# Reshaping an antibody interface on quinol monooxygenase YgiN

The antibody Fv studied here covers a patch of loops and adjoining helices on the quinol monooxygenase YgiN from Stackebrandtia. The surface is rich in aspartate and glutamate, with leucines, prolines and a few basic side chains among them.

Target sequence: MIIVHAEVRLLPEHRDAGLRLLRELAERTRSGDRGCLEYRYHVDVDDPLRLVCVEVWTDEAALREHLAAPHMNDPRSRFSEYTDGSEQVRVYRAEPVRPEAITG

Starting Fv: VH: EVQLQQSGPELVKPGASVKISCKASGYKFDSSTAHWVKQSHGKSLEWVGYTSPADDKTGYNQKFKSKATLTLDNSSRTAYMELRSLTSEDSAVYYCVRQAKKNKGQAMRYWGQGTTLTVSS VL: DIKMTQSPSSMYASLGERVTITCKASQGVFGRVSWFQQKPGKSPKTLIYRADNLADGVPSRFSGSGSGQDYSLTISSLEYEDMGIYYCLQLMALPFTFGAGTKLELK

The two are predicted to dock like this:
Amino acid sequence: MIIVHAEVRLLPEHRDAGLRLLRELAERTRSGDRGCLEYRYHVDVDDPLRLVCVEVWTDEAALREHLAAPHMNDPRSRFSEYTDGSEQVRVYRAEPVRPEAITG
Amino acid sequence: EVQLQQSGPELVKPGASVKISCKASGYKFDSSTAHWVKQSHGKSLEWVGYTSPADDKTGYNQKFKSKATLTLDNSSRTAYMELRSLTSEDSAVYYCVRQAKKNKGQAMRYWGQGTTLTVSS
Amino acid sequence: DIKMTQSPSSMYASLGERVTITCKASQGVFGRVSWFQQKPGKSPKTLIYRADNLADGVPSRFSGSGSGQDYSLTISSLEYEDMGIYYCLQLMALPFTFGAGTKLELK
């Protein structure tokens, strides 16, 4: 199982357009990308321009297919104009555990 | 390599309107958000507003909303600012400023040479 | 509106001196601060973006730092060509707002 945290910081003058595009991207990813178990943007409670997409993928191949997909590589996308260029992505191999297995 | 050429100085009477142009050139220029900045003689800089080709949006500093109209002609790479009902308080140097598309965090990256507006009283 | 309080309003410094100019925002701006240099009769030139990133073509003696409400621009060793007026700008919230400027003059 693959977990991804993708950080995005929107420009304030483009926040509404950026949020709409991110919502559309997430909806398309959840409905159409093989192996997508979770794909959801969350807004930072302190910084309304900072979002983190929490992604869960069945395997590395599913994530590779997503990243290569046309909707992720659209040359007409205006998304890069809505952000400040500080995007960061963190990727983890993970297995789900019940919280009781940690806390006892 | 990116250069912004603004229209020349303007001397106008109170009550008139003026339209300042800002044309972008350079073989690597991609269309991007345009901002306008007012610099009054002896005063700090004031952001007037922006136009964006990305979402066809224009936004204004509320202080300038009734004064300025901002447009962008993407095909000619030219941004425009029209200032109306001019008074002596509008006398200033006006800069166009373009966003860096490839370095997106540089919202105020490329500055025009400025256009001096003098409103005679 | 977010107010950017810039200090000092003017200063004299010697060649080779380390110079620091500060801006305090009236609320957190989360690193969304740019710094500009303006020489007499010229348009502003971008030096720093997102608090600590050097713009292309800017000498490495310039650096930016800060977080939250407090930001600074540093010139590690002052050169003659560094004379001019320096401005900070917050890009956190509309309307974008500039500091009042710091005039840097050679001693």
């Amino acid at each position: 199982m693959i977990i991804v945290h993708a950080e995005v910081r929107l420009l304030p003058e483009h926040r509404d357009a950026g949020l709409r595009l991110l919502r559309e991207l997430a909806e398309r990813t959840r409905s159409g990308d093989r192996g997508c178990l979770e794909y959801r943007y969350h807004v930072d409670v302190d910084d309304p321009l900072r979002l983190v997409c929490v992604e869960v993928w069945t395997d590395e191949a599913a994530l590779r297919e997503h990243l290569a997909a046309p909707h992720m590589n659209d040359p007409r996308s205006r998304f890069s104009e809505y952000t400040d260029g500080s995007e960061q992505v963190r990727v983890y191999r993970a297995e789900p555990v019940r919280p009781e297995a940690i806390t006892g | 390599e990116v250069q912004l050429q603004q229209s020349g100085p303007e001397l106008v009477k109170p009550g008139a309107s003026v339209k300042i142009s800002c044309k972008a050139s350079g073989y690597k220029f991609d269309s991007s958000t345009a901002h306008w900045v007012k610099q009054s003689h002896g005063k700090s800089l004031e952001w007037v507003g922006y136009t964006s080709p990305a979402d066809d949006k224009t936004g204004y500093n509320q202080k300038f909303k009734s004064k300025a109209t901002l447009t962008l002609d993407n095909s000619s790479r030219t941004a425009y600012m029209e200032l109306r009902s001019l008074t002596s308080e509008d006398s200033a140097v006006y800069y166009c400023v373009r966003q860096a598309k490839k370095n997106k965090g540089q919202a105020m990256r490329y500055w025009g040479q400025g256009t001096t507006l003098t409103v005679s009283s | 509106d977010i107010k950017m309080t810039q200090s000092p309003s003017s200063m004299y410094a010697s060649l080779g001196e380390r110079v620091t100019i500060t801006c305090k925002a009236s609320q957190g701006v989360f690193g969304r601060v740019s710094w500009f240099q303006q020489k007499p009769g010229k348009s502003p030139k971008t030096l720093i973006y997102r608090a600590d990133n050097l713009a292309d073509g800017v000498p490495s003696r310039f650096s930016g730092s800060g977080s939250g409400q407090d930001y600074s621009l540093t010139i590690s060793s002052l050169e003659y060509e560094d004379m001019g007026i320096y401005y900070c700008l917050q890009l956190m919230a509309l309307p974008f707002t500039f500091g009042a400027g710091t005039k840097l003059e050679l001693k």

All structures and binding changes are computed rather than measured, reflecting how a predictive model rates each variant's interface. Each variant is built on the best design so far, called the reference, and compared with it. Numbering runs sequentially along each chain, not by an antibody scheme.

## Light-chain phenylalanine 30 to histidine, leucine 91 to tyrosine and leucine 94 to tyrosine

This variant is predicted to impair binding severely. In the reference, light-chain Phe30 rests against target Asp46 and Asp47, Leu94 meets target Glu13, and Leu91 grazes target Pro12. Two bulky tyrosines may crowd CDR-L3, but the variant cannot be placed reliably, so its contacts are unknown.

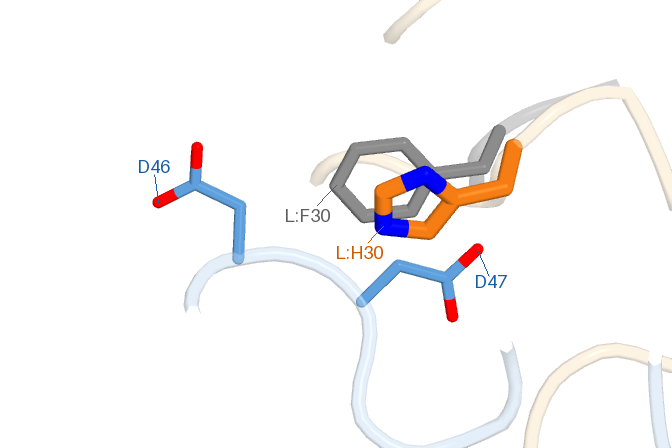
Light-chain phenylalanine 30 to histidine beside target Asp46 and Asp47, with the old side chain gray, the new one orange and target residues blue. Only one of the repeated predictions is pictured each time, with dashes for its possible hydrogen bonds; only those that persist from model to model count as bonds in the text.

## Heavy-chain serine 31 to glutamine; light-chain arginine 32 to glutamate

The modelled interface deteriorates sharply, leaving no dependable pose. Light-chain Arg32 ordinarily forms a salt bridge with target Asp47 and leans on target Leu49, whereas heavy-chain Ser31 only brushes target Glu81. Glutamate could ease repulsion from nearby target Arg9, but would probably set one acid against another.

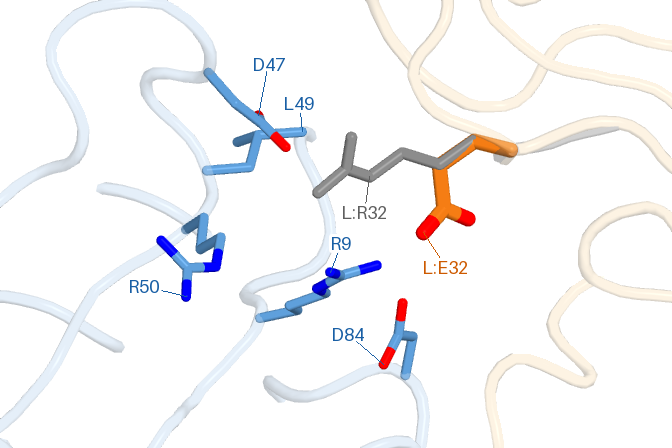
Light-chain arginine 32 to glutamate near target Arg9, Asp47 and Leu49.

## Heavy-chain tyrosine 50 to glutamate; light-chain arginine 32 to threonine

These substitutions are expected to reduce affinity greatly. Heavy-chain Tyr50 lies against target Glu13 and hydrogen-bonds to its backbone, so glutamate here risks repulsion. Light-chain Thr32 cannot replace the salt bridge to target Asp47. Either could matter, and the new arrangement is uncertain.

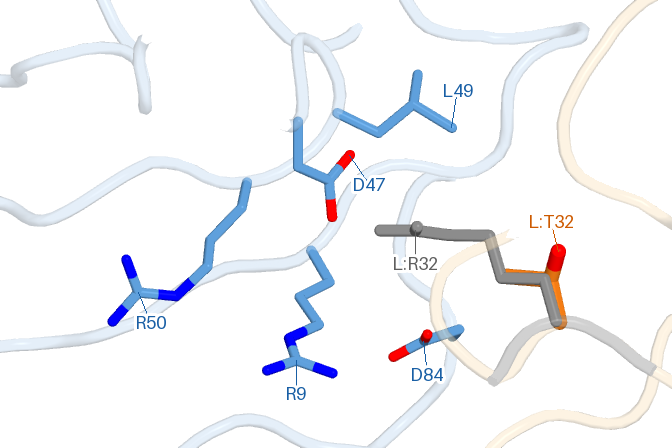
Light-chain arginine 32 to threonine near target Arg9, Asp47 and Leu49.

## Heavy-chain tyrosine 50 to tryptophan and glycine 105 to arginine; light-chain leucine 94 to glutamine

By the score, this variant is far inferior, and its placement is unreliable. It alters two side chains that touch target Glu13, along with heavy-chain Gly105, which pairs backbone to backbone with target Asp84. Tryptophan lacks tyrosine's hydroxyl, and arginine may restrict a loop shape that glycine allows.

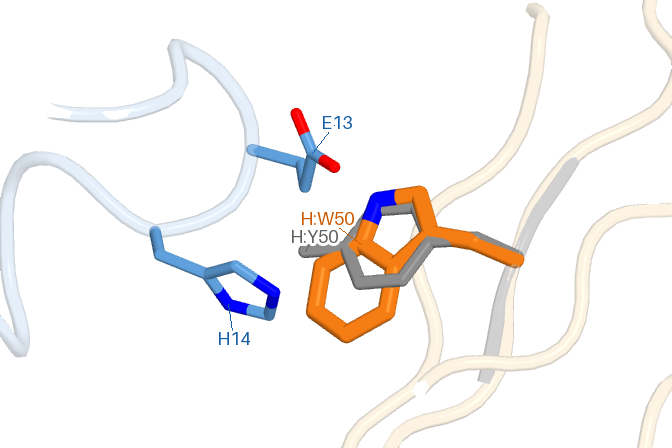
Heavy-chain tyrosine 50 to tryptophan beside target Glu13 and His14.

## Heavy-chain threonine 33 to serine and lysine 101 to arginine

Predicted binding is essentially unchanged, and neither substitution is kept. Heavy-chain Ser33 preserves threonine's hydrogen bond to target His14. Heavy-chain Arg101 still lies against target Glu81 and adds a salt bridge to it. That ion pair may do little more than repay the cost of displacing water.

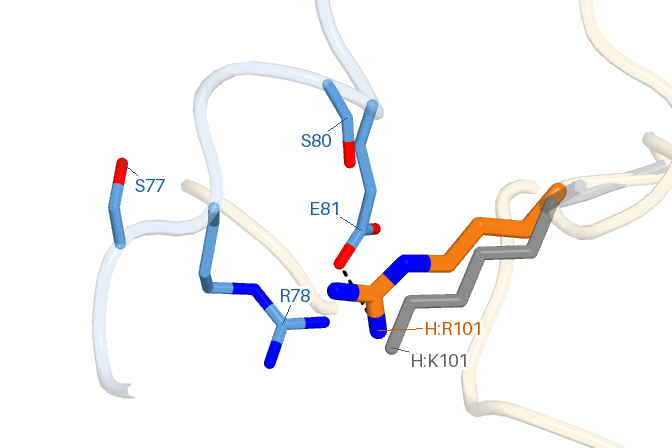
Heavy-chain lysine 101 to arginine near target Ser80 and Glu81.

## Light-chain leucine 91 to isoleucine and methionine 92 to threonine

The pair is predicted to impair binding greatly. Light-chain Met92 covers target Pro48 and Leu49, while the shorter threonine instead hydrogen-bonds to target Arg9. Light-chain Arg32 also leaves target Asp47 and Leu49 for Arg9, Asp84 and Ser86. Position 91 stays marginal. The new polar bonds apparently cannot replace the original nonpolar fit and salt bridge.

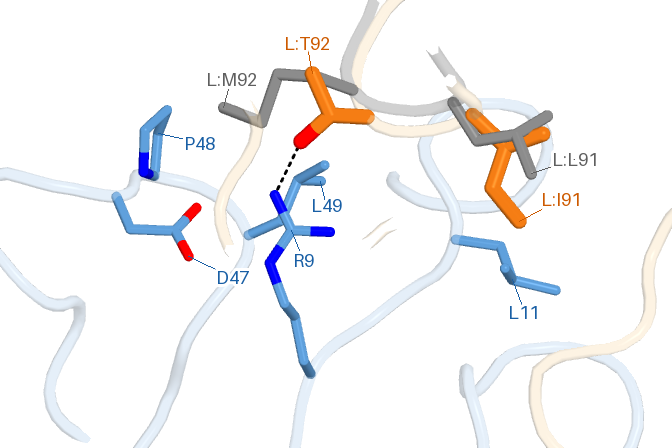
Light-chain methionine 92 to threonine and leucine 91 to isoleucine near target Arg9, Pro48 and Leu49.

## Heavy-chain tyrosine 50 to aspartate, proline 53 to leucine and aspartate 55 to glutamine

Here the modelled interface deteriorates drastically, with no trustworthy pose to inspect. In the reference's CDR-H2, Tyr50 holds target Glu13, Pro53 skims target Arg78, and Asp55 hydrogen-bonds to target His14 while touching Ala17. Exchanging an aromatic ring for an acid beside target Glu13 is one plausible cause.

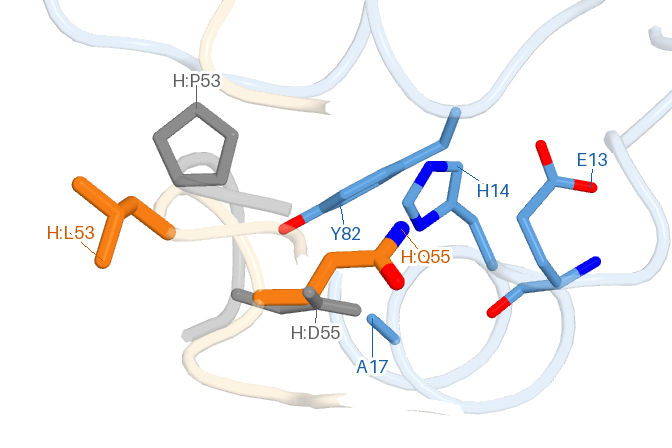
Heavy-chain aspartate 55 to glutamine and proline 53 to leucine near target His14, Ala17 and Tyr82.

## Light-chain phenylalanine 30 to glutamine and phenylalanine 96 to histidine

This variant is expected to reduce affinity. Light-chain Gln30 scarcely reaches target Asp47, where phenylalanine covers both Asp46 and Asp47. Light-chain His96 stays against target Pro12 but exchanges packing on Glu13 for a hydrogen bond. Light-chain Met92 also loses target Pro48 and Leu49, suggesting that lost packing outweighs the gains elsewhere.

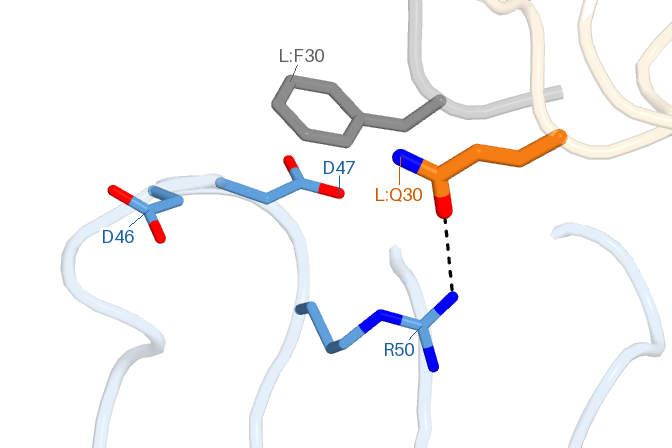
Light-chain phenylalanine 30 to glutamine beside target Asp46 and Asp47.

## Light-chain arginine 32 to glutamine and alanine 93 to glutamate

The result is much inferior by the score. Neutral light-chain Gln32 cannot form the salt bridge to target Asp47, and Glu93 introduces a charge where alanine just reaches target Pro12. With no reliable pose, a charge mismatch with this acidic surface remains an inference.

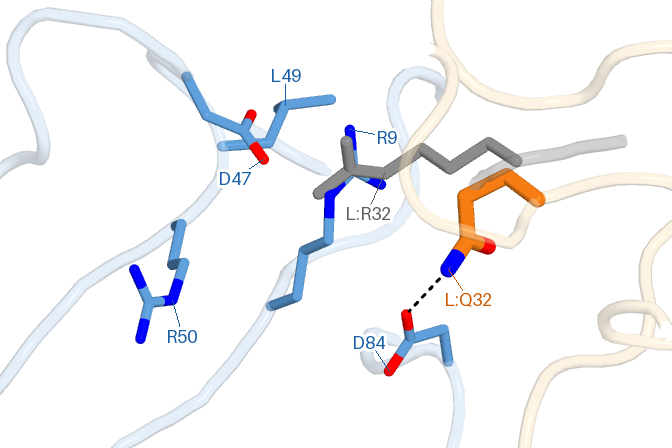
Light-chain arginine 32 to glutamine near target Arg9, Asp47 and Leu49.

## Heavy-chain glycine 105 to isoleucine; light-chain phenylalanine 30 to glycine

A large reduction in affinity is expected, and the new contacts cannot be assigned. Glycine removes the light-chain ring that covers target Asp46 and Asp47. Meanwhile, branched isoleucine may distort the heavy-chain backbone where it bonds to target Asp84.

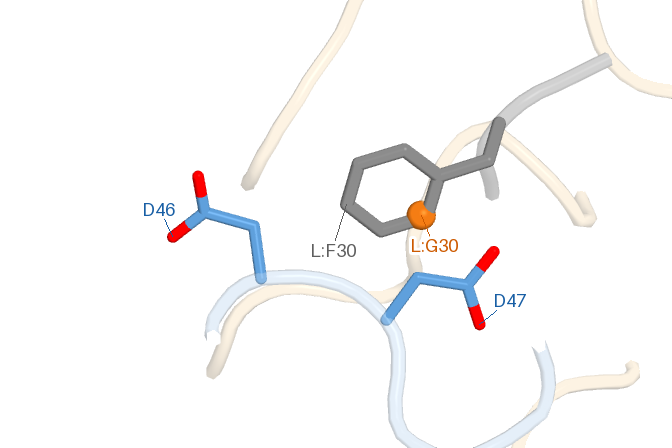
Light-chain phenylalanine 30 to glycine beside target Asp46 and Asp47.

## Heavy-chain lysine 57 to arginine; light-chain arginine 50 to glycine

Binding is predicted to be strongly impaired, with the pose left unresolved. Light-chain Arg50 lies along target Asp84 and Ser86 and hydrogen-bonds to the Asp84 backbone. Removing that side chain seems more costly than conservatively replacing heavy-chain Lys57, which hardly meets target Asp16.

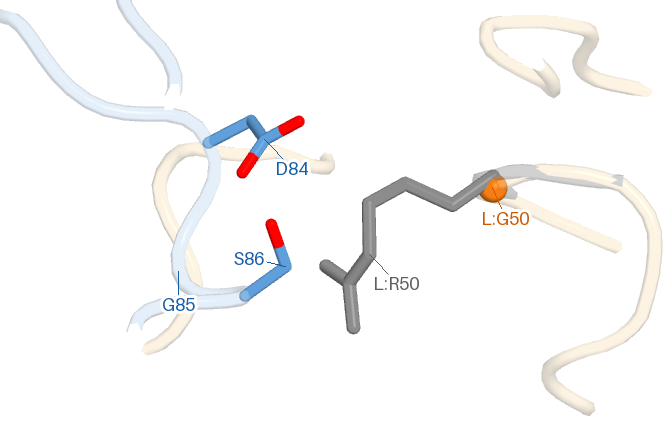
Light-chain arginine 50 to glycine beside target Asp84, Gly85 and Ser86.

## Heavy-chain lysine 104 to serine; light-chain arginine 50 to glutamine

The modelled interface deteriorates greatly. Heavy-chain Lys104 spans target Ser80, Asp84 and Gly85 and forms a salt bridge with Glu87, whereas serine retains only a faint touch on Asp84. Light-chain Gln50 still packs and hydrogen-bonds at target Asp84 but loses Ser86. This acidic stretch probably suits longer, positive side chains.

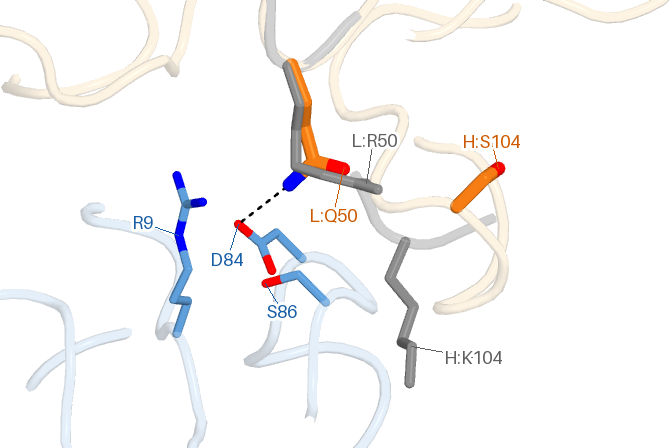
Heavy-chain lysine 104 to serine and light-chain arginine 50 to glutamine near target Asp84 and Ser86.

## Heavy-chain threonine 33 to serine, alanine 54 to isoleucine and methionine 108 to glutamine

The variant is comparable by the score, so the starting design remains the reference. Heavy-chain Ser33 keeps the bond to target His14. Heavy-chain Ile54 adds packing on that histidine but loses alanine's backbone hydrogen bond to target Tyr82, while position 108 makes no lasting contact. Elsewhere, heavy-chain His35 gains a bond to target Glu13 as heavy-chain Lys104 loses some packing. Gains and losses appear to cancel.

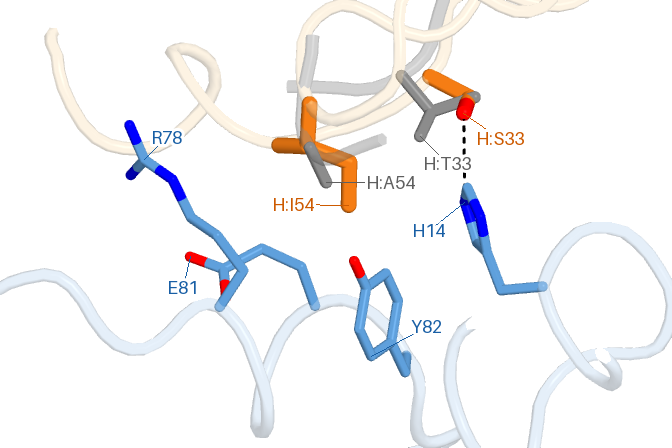
Heavy-chain alanine 54 to isoleucine and threonine 33 to serine near target His14, Arg78, Glu81 and Tyr82.

## Heavy-chain aspartate 55 to glutamate and glutamine 99 to arginine; light-chain phenylalanine 30 to tyrosine

This combination is expected to enhance affinity and becomes the reference. The longer heavy-chain Glu55 keeps the hydrogen bond to target His14 and extends its packing from Ala17 to His14 and Tyr82. Heavy-chain Arg99 trades a bond to the target Glu81 backbone for contact with target Leu11 and a salt bridge with Glu13, which heavy-chain His35 now also engages.

Light-chain Tyr30 keeps a ring over target Asp46 and Asp47 and adds a hydrogen bond to the Asp46 backbone. Each substitution offers a plausible benefit, but none is tested alone.

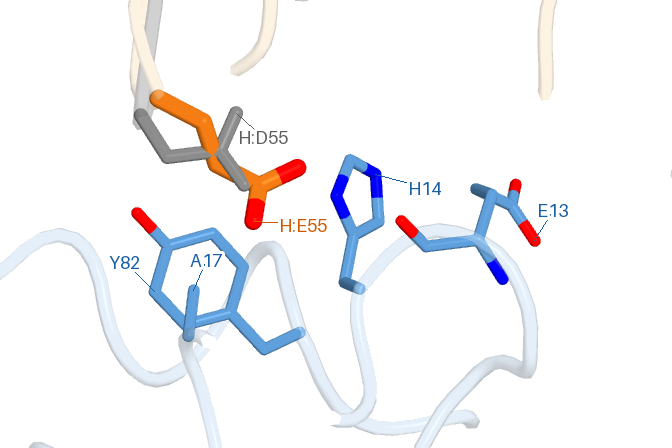
Heavy-chain aspartate 55 to glutamate near target His14, Ala17 and Tyr82.

## Heavy-chain serine 31 to valine, alanine 54 to valine and glycine 105 to arginine

Against the new reference, this variant is far inferior by the score. Heavy-chain Val31 loses serine's slight touch on target Glu81, and Val54 shifts from target Arg78 to His14, Glu81 and Tyr82. Heavy-chain Arg105 presses on target Asp84, which glycine now only grazes. The added bulk may displace the heavy chain, since its His35 loses target Glu13 and its Thr33 no longer packs against target His14.

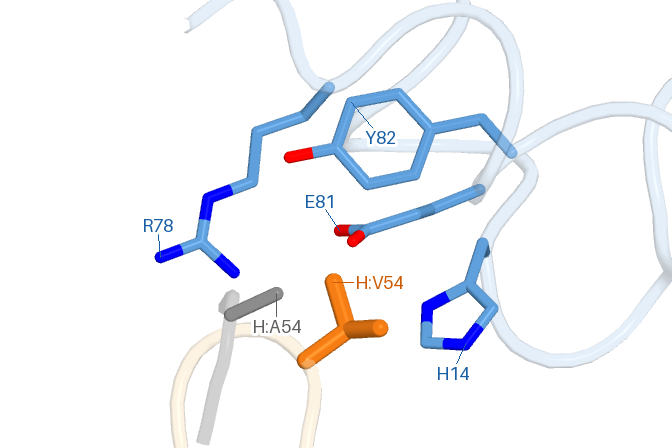
Heavy-chain alanine 54 to valine near target His14, Arg78, Glu81 and Tyr82.

## Heavy-chain alanine 54 to glycine and arginine 99 to glutamine; light-chain alanine 93 to glutamate

These substitutions are predicted to impair binding and are not kept. Restoring heavy-chain Gln99 removes the salt bridge to target Glu13 and most contact with Leu11. Heavy-chain Gly54 hardly reaches target Arg78, and neighbouring Glu55 loses packing on target His14 and Tyr82. Light-chain Glu93 remains peripheral, near target Pro12. Reduced packing and a more negative binder may both contribute.

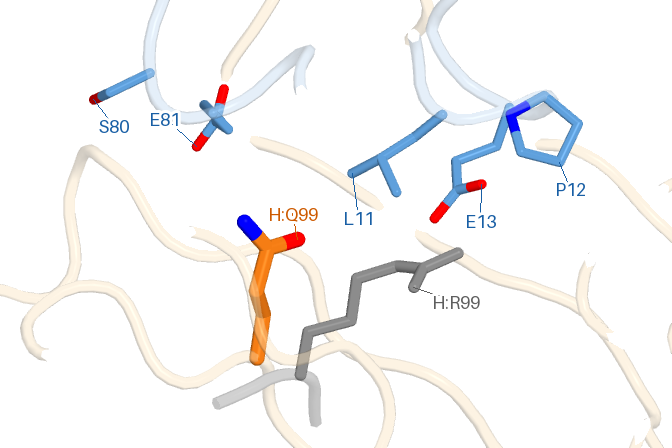
Heavy-chain arginine 99 to glutamine near target Leu11, Glu13 and Glu81.

## Heavy-chain proline 53 to threonine and methionine 108 to glutamine

The modelled interface improves, and both substitutions are kept. Neither position contacts the target steadily before or after, so direct contacts do not explain the gain. Elsewhere, heavy-chain Ser32 gains hydrogen bonds to target Arg78 and Glu81, and heavy-chain Thr33 gains one to Glu81, although heavy-chain Arg99 loses its salt bridge to target Glu13. The effect is presumably indirect, through loop shape. Gln108 also appears in an earlier neutral variant, but with different partners, so Thr53 cannot take sole credit.

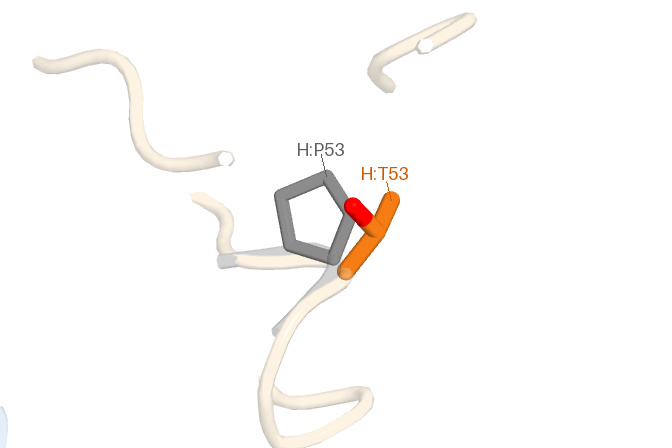
Heavy-chain proline 53 to threonine, with no target residue close enough to be drawn.

## The final design and what the target asks of a binder

This last reference is the best design, far superior to the start by the score. It carries heavy-chain Thr53, Glu55, Arg99 and Gln108, plus light-chain Tyr30.

Final Fv: VH: EVQLQQSGPELVKPGASVKISCKASGYKFDSSTAHWVKQSHGKSLEWVGYTSTAEDKTGYNQKFKSKATLTLDNSSRTAYMELRSLTSEDSAVYYCVRRAKKNKGQAQRYWGQGTTLTVSS VL: DIKMTQSPSSMYASLGERVTITCKASQGVYGRVSWFQQKPGKSPKTLIYRADNLADGVPSRFSGSGSGQDYSLTISSLEYEDMGIYYCLQLMALPFTFGAGTKLELK

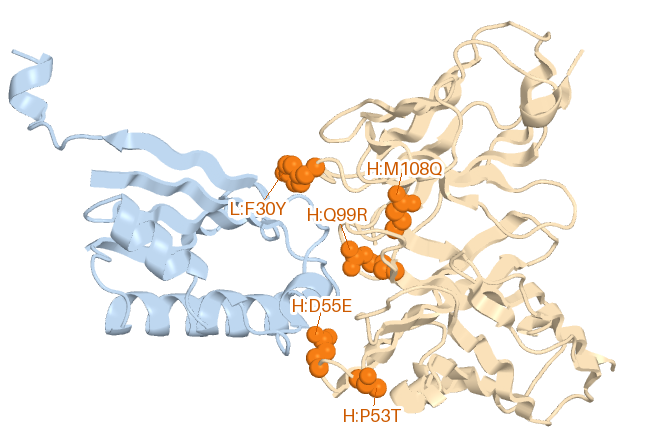
The final complex, with the target pale blue, the binder pale orange and side chains that differ from the start as orange spheres.

Because every variant combines substitutions, preferences at single positions are inferences. On the light chain, the predictions favor an aromatic ring at 30 over target Asp46 and Asp47, arginines at 32 and 50 facing target Asp47 and Asp84, and a long nonpolar side chain at 92 against target Pro48 and Leu49. Light-chain Leu94 and Phe96 supply nonpolar packing around target Pro12 and Glu13.

On the heavy chain, they favor Tyr50, His35 and Arg109 around target Glu13, glutamate at 55 against target His14, and arginine at 99 reaching target Leu11 and the Thr83 backbone. Small hydroxyl side chains at heavy-chain 32 and 33 suit target Arg78 and Glu81, perhaps helped indirectly by heavy-chain Thr53 and Gln108.

The predictions disfavor variants that strip positive side chains from the acidic patches, place acids at heavy-chain 50 or light-chain 32 or 93, enlarge heavy-chain Gly105, or give up nonpolar packing for an isolated hydrogen bond.